# Side-chain swaps in a minibinder against a Hyphomicrobium NUDIX hydrolase

The target is a NUDIX hydrolase from Hyphomicrobium. Its site combines strands and loops, with hydrophobic side chains next to positively charged ones.

Target sequence: MEPLKQYGVLPFVEGPAGKLVLLVSSRGTGRWVIPKGWPKSHLSGRELAAREGFEEAGIGGKVAAEPIGTFDYTKRLHFLAWARCRVEVYLMEVTHQFAQWPEQGTRRQTWIGPEQAADMVKERGLAQILLGLGRKHAVSAPHAL

Starting minibinder, 63 residues: MLDREHSNAEIKHAVRDARKNLLEKKPGSEESEDAKVLIRLLYKRYPNNPDVQEVYKLYKALQ

The binder's N-terminal loop and first helix lie against target His78, Phe79, Leu80, Ala81 and Trp82. Its second helix covers target Trp38 and Leu77 and forms salt bridges with target Lys75 and Arg107. All structures and binding outcomes here come from computed predictions, with nothing measured. Each variant is compared with the current lead, the best design up to that point, and residues belong to the binder unless labelled as the target's.

## 1. His13Gln/Ser32Tyr/Leu41Phe

His13Gln/Ser32Tyr/Leu41Phe is predicted to be neutral, so the starting design remains the current lead. In the first helix, Gln13 meets target Phe79 as histidine does. In the second, position 32 makes no lasting contact, while Phe41 rests against target Leu4, Leu77 and Ala83, where leucine only grazes the surface. The broader contact brings no net gain in this combination.

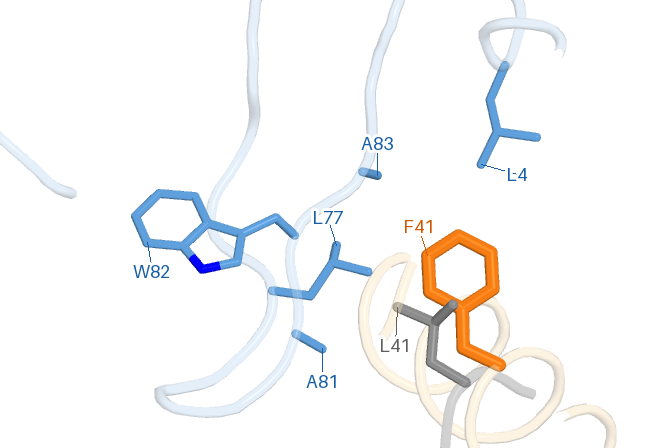
Leu41Phe, with the old side chain in gray, the new one in orange and target residues including Leu4, Leu77 and Ala83 in blue. Here and below, any dashes link polar atoms that lie close in one sampled model; only those that persist from model to model count as bonds in the text.

## 2. Glu10Ile/Val37Ala/Leu38Val

Glu10Ile/Val37Ala/Leu38Val is a far poorer predicted binder and is dropped. In the current lead, Glu10 touches target Phe79, Val37 covers target Trp38 and Leu77, and Leu38 meets target His78. The variant cannot be placed reliably on the target. Shrinking adjacent second-helix side chains may remove hydrophobic support, though Glu10Ile could also contribute.

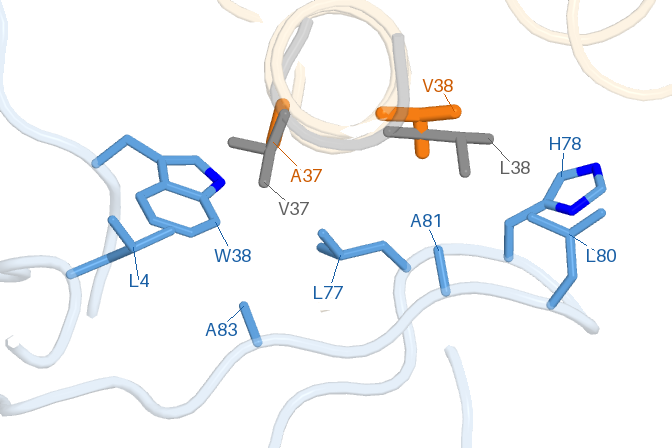
Leu38Val and Val37Ala with target Trp38, Leu77 and His78.

## 3. Gly28Arg/Val37Leu

Gly28Arg/Val37Leu comes out level in the prediction and is not kept. Loop position 28 only brushes the target with either side chain. Leu37 retains valine's contacts with target Trp38 and Leu77 and also reaches target Leu4, suggesting room for a slightly larger aliphatic group.

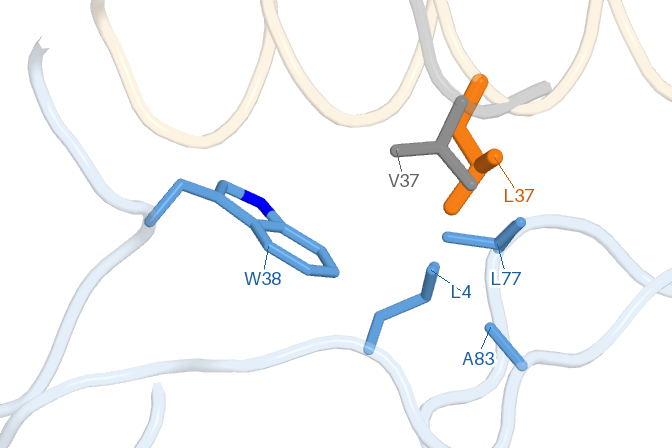
Val37Leu with target Leu4, Trp38, Leu77 and Ala83.

## 4. Ala14Leu

Ala14Leu is predicted to boost binding greatly and becomes the current lead. Both side chains project from the first helix toward target His78 and Leu80, but leucine probably fills the space more completely and buries more nonpolar surface.

Glu10 and His13 also gain contact with target Leu80, and a backbone hydrogen bond to target Trp82 passes from binder Met1 to Asp3.

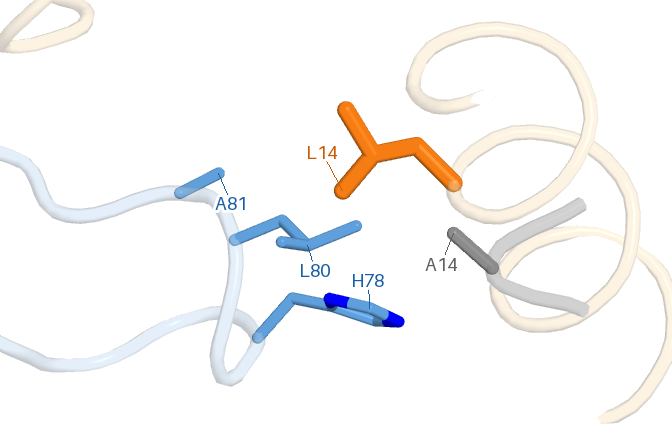
Ala14Leu with target His78, Leu80 and Ala81.

## 5. Met1Leu/Leu2Met/Leu14Val

Met1Leu/Leu2Met/Leu14Val comes out behind in the prediction and is set aside. The N-terminal positions keep their partners, target Met1 and Ala81. Val14 still touches target His78 and Leu80, but Asp3 loses its backbone bond to target Trp82. The shorter valine may fit less snugly, although its effect cannot be separated from the other swaps.

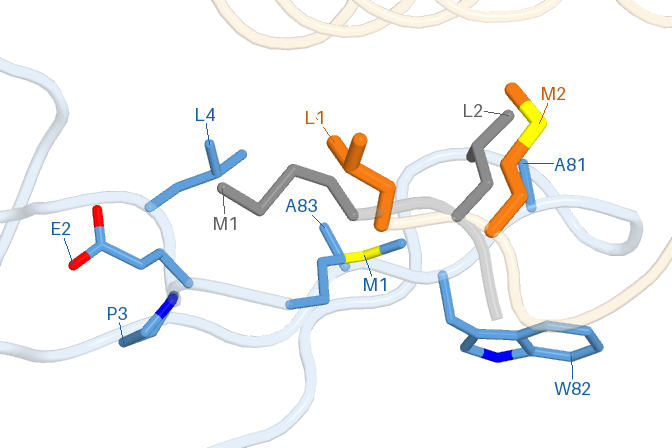
Met1Leu and Leu2Met with target Met1, Ala81 and Trp82.

## 6. His13Gln/Glu31Asp

His13Gln/Glu31Asp is a better predicted binder, and both swaps are carried forward. Gln13 preserves histidine's contacts with target Phe79 and Leu80. In the second helix, the shorter Asp31 gives up glutamate's salt bridge to target Arg27. These contacts do not explain the gain, and neither swap can be credited alone.

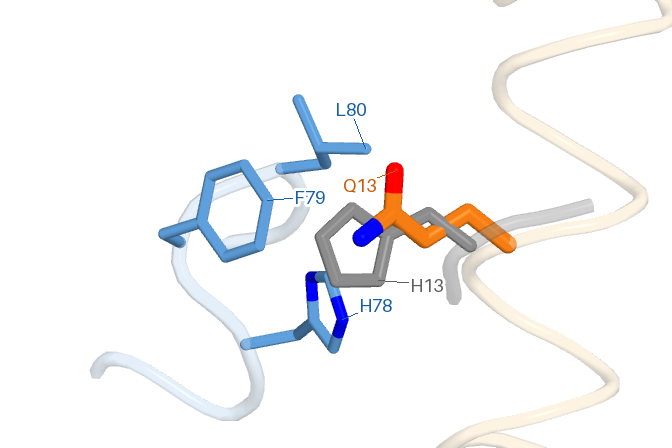
His13Gln with target His78, Phe79 and Leu80.

## 7. Glu10Leu/Glu30Gln/Asp31Lys

Glu10Leu/Glu30Gln/Asp31Lys is predicted to be strongly deleterious and is discarded. In the current lead, Glu10 touches target Leu80, Glu30 pairs with target Lys75 and Arg107, and Asp31 has no stable partner. No dependable arrangement emerges for the variant. Removing acidic groups and adding lysine plausibly spoils the charge match with this basic part of the target.

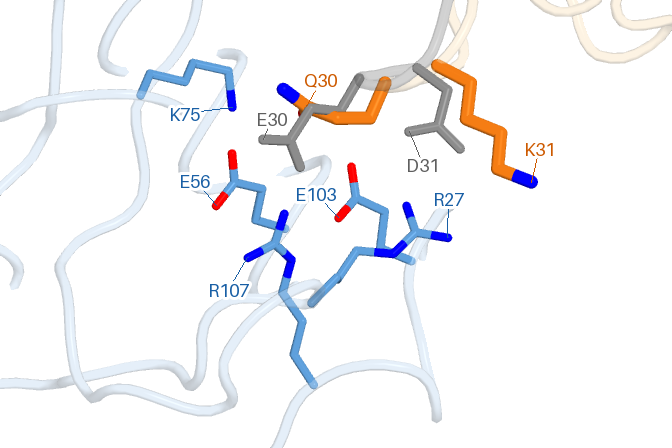
Glu30Gln and Asp31Lys with target Arg27, Lys75 and Arg107.

## 8. Leu14Ala/Ala18Gly

Leu14Ala/Ala18Gly is predicted to diminish binding sharply, so the current lead stands. Ala14 still meets target His78 and Leu80, but reverses the earlier favorable enlargement, which probably accounts for much of the loss. Position 18 has no persistent target contact in either form, though glycine may loosen the first helix.

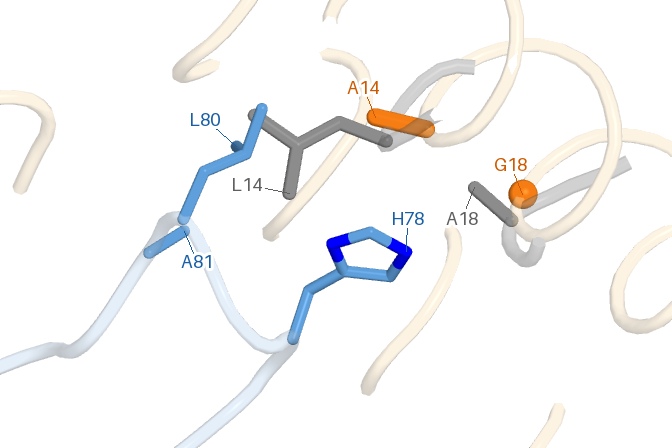
Leu14Ala and Ala18Gly with target His78, Leu80 and Ala81.

## 9. His6Tyr/Leu41Phe/Leu62Lys

His6Tyr/Leu41Phe/Leu62Lys comes out ahead in the prediction and becomes the current lead. In the N-terminal loop, Tyr6 keeps histidine's hydrogen bond to the backbone of target Leu80 and now also lies against that residue. Position 41 moves from target Leu4 to target Met1, while position 62, in the third helix, stays out of the interface.

Binder Met1 settles against target Trp82, Ala83 and Arg84, and Leu14 loses contact with target Leu80. Tyrosine's combination of hydrogen bonding and packing is a plausible source of the gain, but the swap is never tested alone.

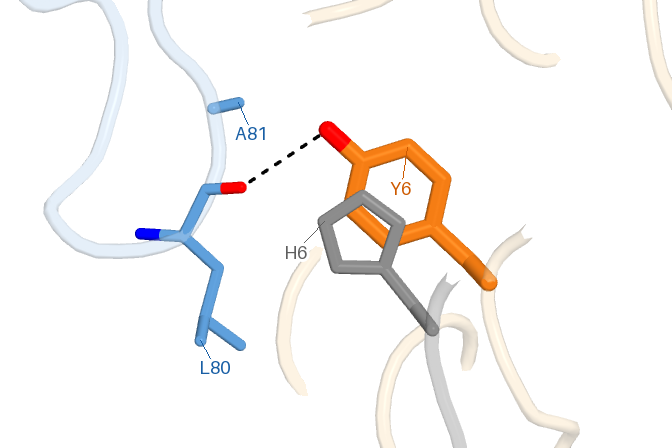
His6Tyr with target Leu80 and Ala81.

## 10. Leu14Thr

With Leu14Thr, the design is a much poorer predicted binder, and leucine stays. Thr14 still touches target His78, but the binder shifts on the target and its N-terminal contacts rearrange. Threonine is smaller, more polar and less suited to a helix, so the result supports a preference for leucine's nonpolar bulk.

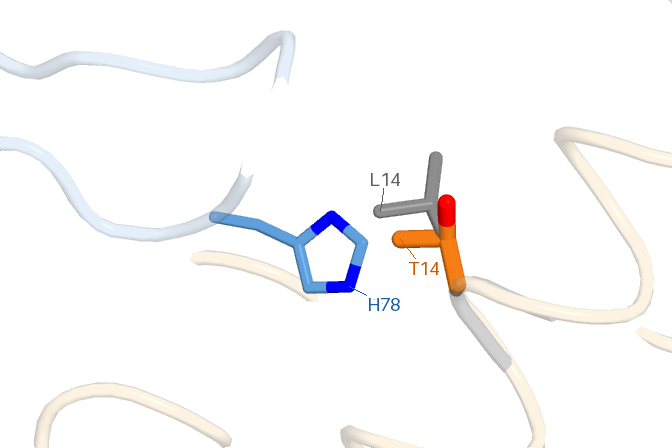
Leu14Thr with target His78, the old binder overlaid on the new pose.

## 11. Asp17His/Asp34Trp

Asp17His/Asp34Trp falls far behind in the prediction and is dropped. In the first helix, His17 trades aspartate's hydrogen bond to target His78 for one to the backbone of target Leu77.

In the second helix, Trp34 spreads across target Trp38, Lys75, Leu77, Ala83 and Cys85, but loses aspartate's hydrogen bond to target Trp38 and salt bridge to target Lys75. The added packing apparently cannot replace the polar interactions of the two aspartates.

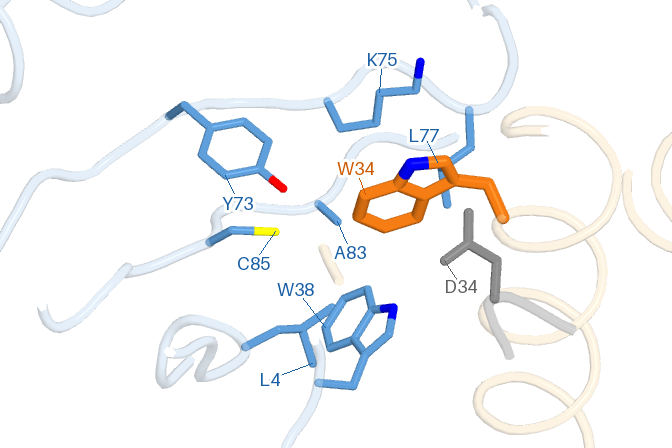
Asp34Trp with target Trp38, Lys75, Leu77, Ala83 and Cys85.

## 12. Asn21Asp/Asn48Asp

Asn21Asp/Asn48Asp leaves predicted binding about the same and is not adopted. Neither position 21 in the first helix nor position 48 in a loop engages the target, before or after. Extra negative charge seems to do little without a partner.

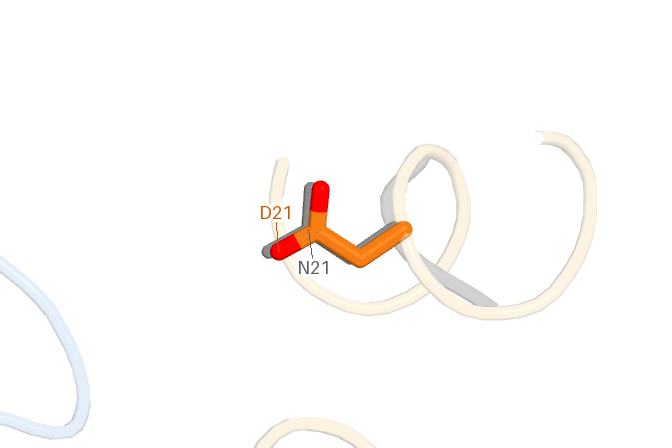
Asn21Asp, with no target residue near enough to draw.

## 13. Asp3Val/Val37Ala

Asp3Val/Val37Ala is predicted to be highly deleterious, leaving the current lead in place. Loop position 3 still touches target Met1 and position 37 still touches target Trp38, but binder Met1 loses target Arg84 and Leu2 loses target Met1. Alanine may cover the target's indole ring too thinly, or Val3 may disturb the N-terminal loop.

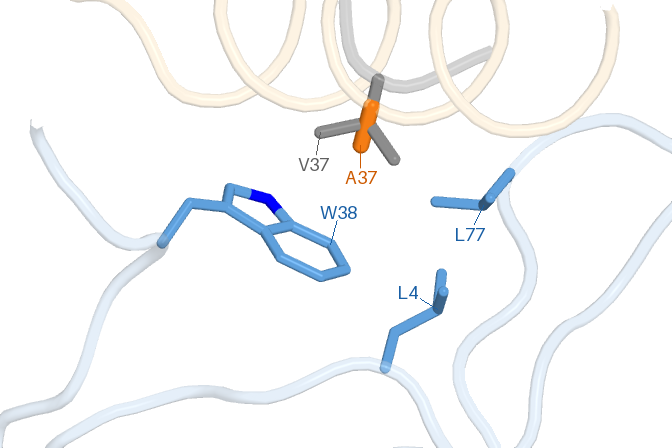
Val37Ala with target Leu4, Trp38 and Leu77.

## 14. Asp3Phe/Val37Trp/Arg45Trp

Asp3Phe/Val37Trp/Arg45Trp is a far poorer predicted binder and is not kept. Phe3 retains contact with target Met1, Trp37 extends beyond target Trp38 to target Leu4 and Leu77, and second-helix position 45 remains unengaged. Binder Met1 loses target Ala83 and Arg84. Trp37 may be too bulky, although replacing Asp3 is again a possible cause.

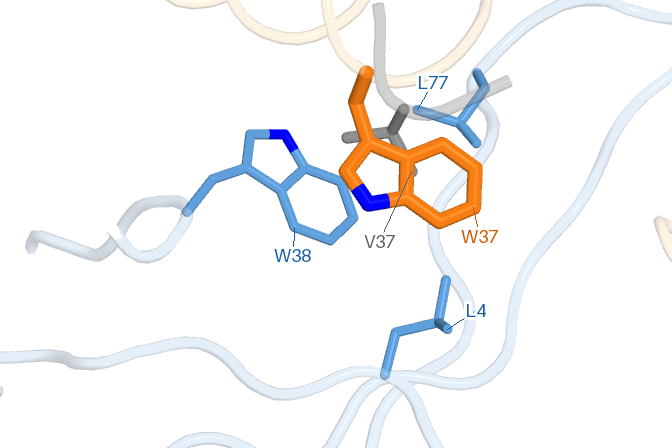
Val37Trp with target Leu4, Trp38 and Leu77.

## 15. Asp3Asn/Gln13Val/Asp17Asn

Asp3Asn/Gln13Val/Asp17Asn is predicted to diminish binding greatly and is discarded. Asn3 stays against target Met1, while position 13 switches from target Phe79 to target Leu80. Asn17 still touches target His78 but lacks aspartate's hydrogen bond. A carboxylate may suit that histidine better than an amide, though any of the swaps could contribute.

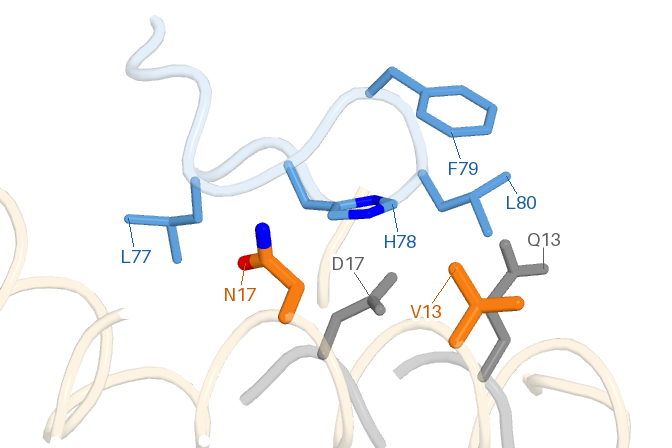
Gln13Val and Asp17Asn with target His78, Phe79 and Leu80.

## 16. Asn48Asp

Asn48Asp alone is predicted to be neutral, and the current lead is unchanged. Neither side chain at this loop position holds a target contact, consistent with variant 12.

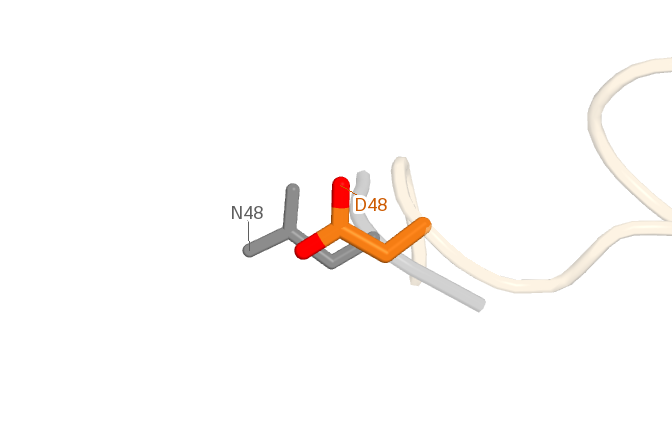
Asn48Asp, with no target residue close enough to show.

## 17. Val37Ile/Phe41Val/Arg45Lys

Val37Ile/Phe41Val/Arg45Lys comes out behind in the prediction and is set aside. Ile37 keeps valine's contact with target Trp38, position 41 exchanges target Met1 for target Leu4, and position 45 remains unengaged. Binder Met1 and Leu2 both lose target Ala83. Removing the aromatic ring may weaken packing around the two chains' N-termini, but that swap is not isolated.

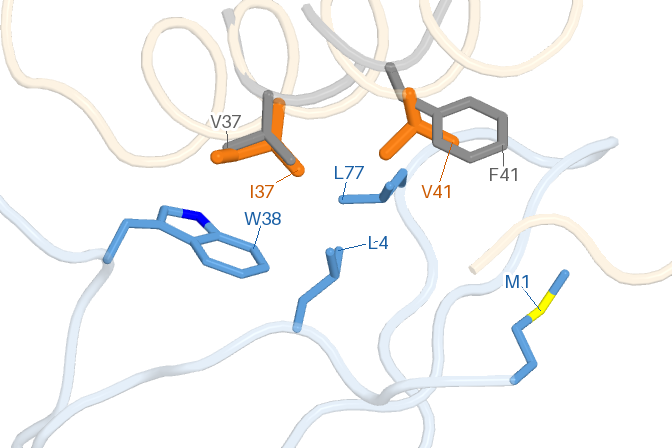
Val37Ile and Phe41Val with target Met1, Leu4, Trp38 and Leu77.

## Final design and target preferences

The best design is variant 9, a far better predicted binder than the start, with a confidently modelled interface. It carries His6Tyr/His13Gln/Ala14Leu/Glu31Asp/Leu41Phe/Leu62Lys.

Final sequence: MLDREYSNAEIKQLVRDARKNLLEKKPGSEDSEDAKVLIRFLYKRYPNNPDVQEVYKLYKAKQ

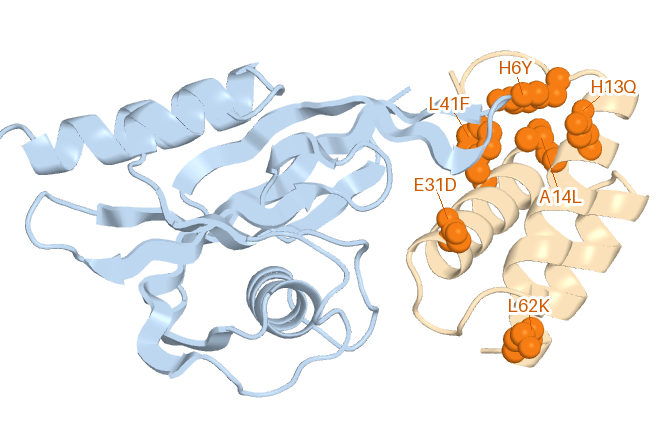
The final complex, with the target in pale blue, the binder in pale orange and side chains that differ from the start as orange spheres.

The predictions most clearly favor leucine at position 14, against target His78, where single swaps put both alanine and threonine far behind.

The other interface preferences rest on combined swaps and are less certain. The predictions favor acidic side chains with specific partners: Asp17 with target His78, Glu30 with target Lys75, and Asp34 with target Trp38 and Lys75. They also favor a medium aliphatic residue, valine or leucine, at position 37 over target Trp38. Tyr6 against target Leu80, Gln13 against target Phe79 and Phe41 against target Met1 complete the favored interface, along with an N-terminal loop that retains Asp3 and runs beside target Trp82.

The predictions argue against shrinking positions 14 or 37, removing the paired carboxylates, or placing tryptophan at 34 or 37 merely to enlarge the contact. Added negative charge at positions 21 and 48 offers no predicted benefit.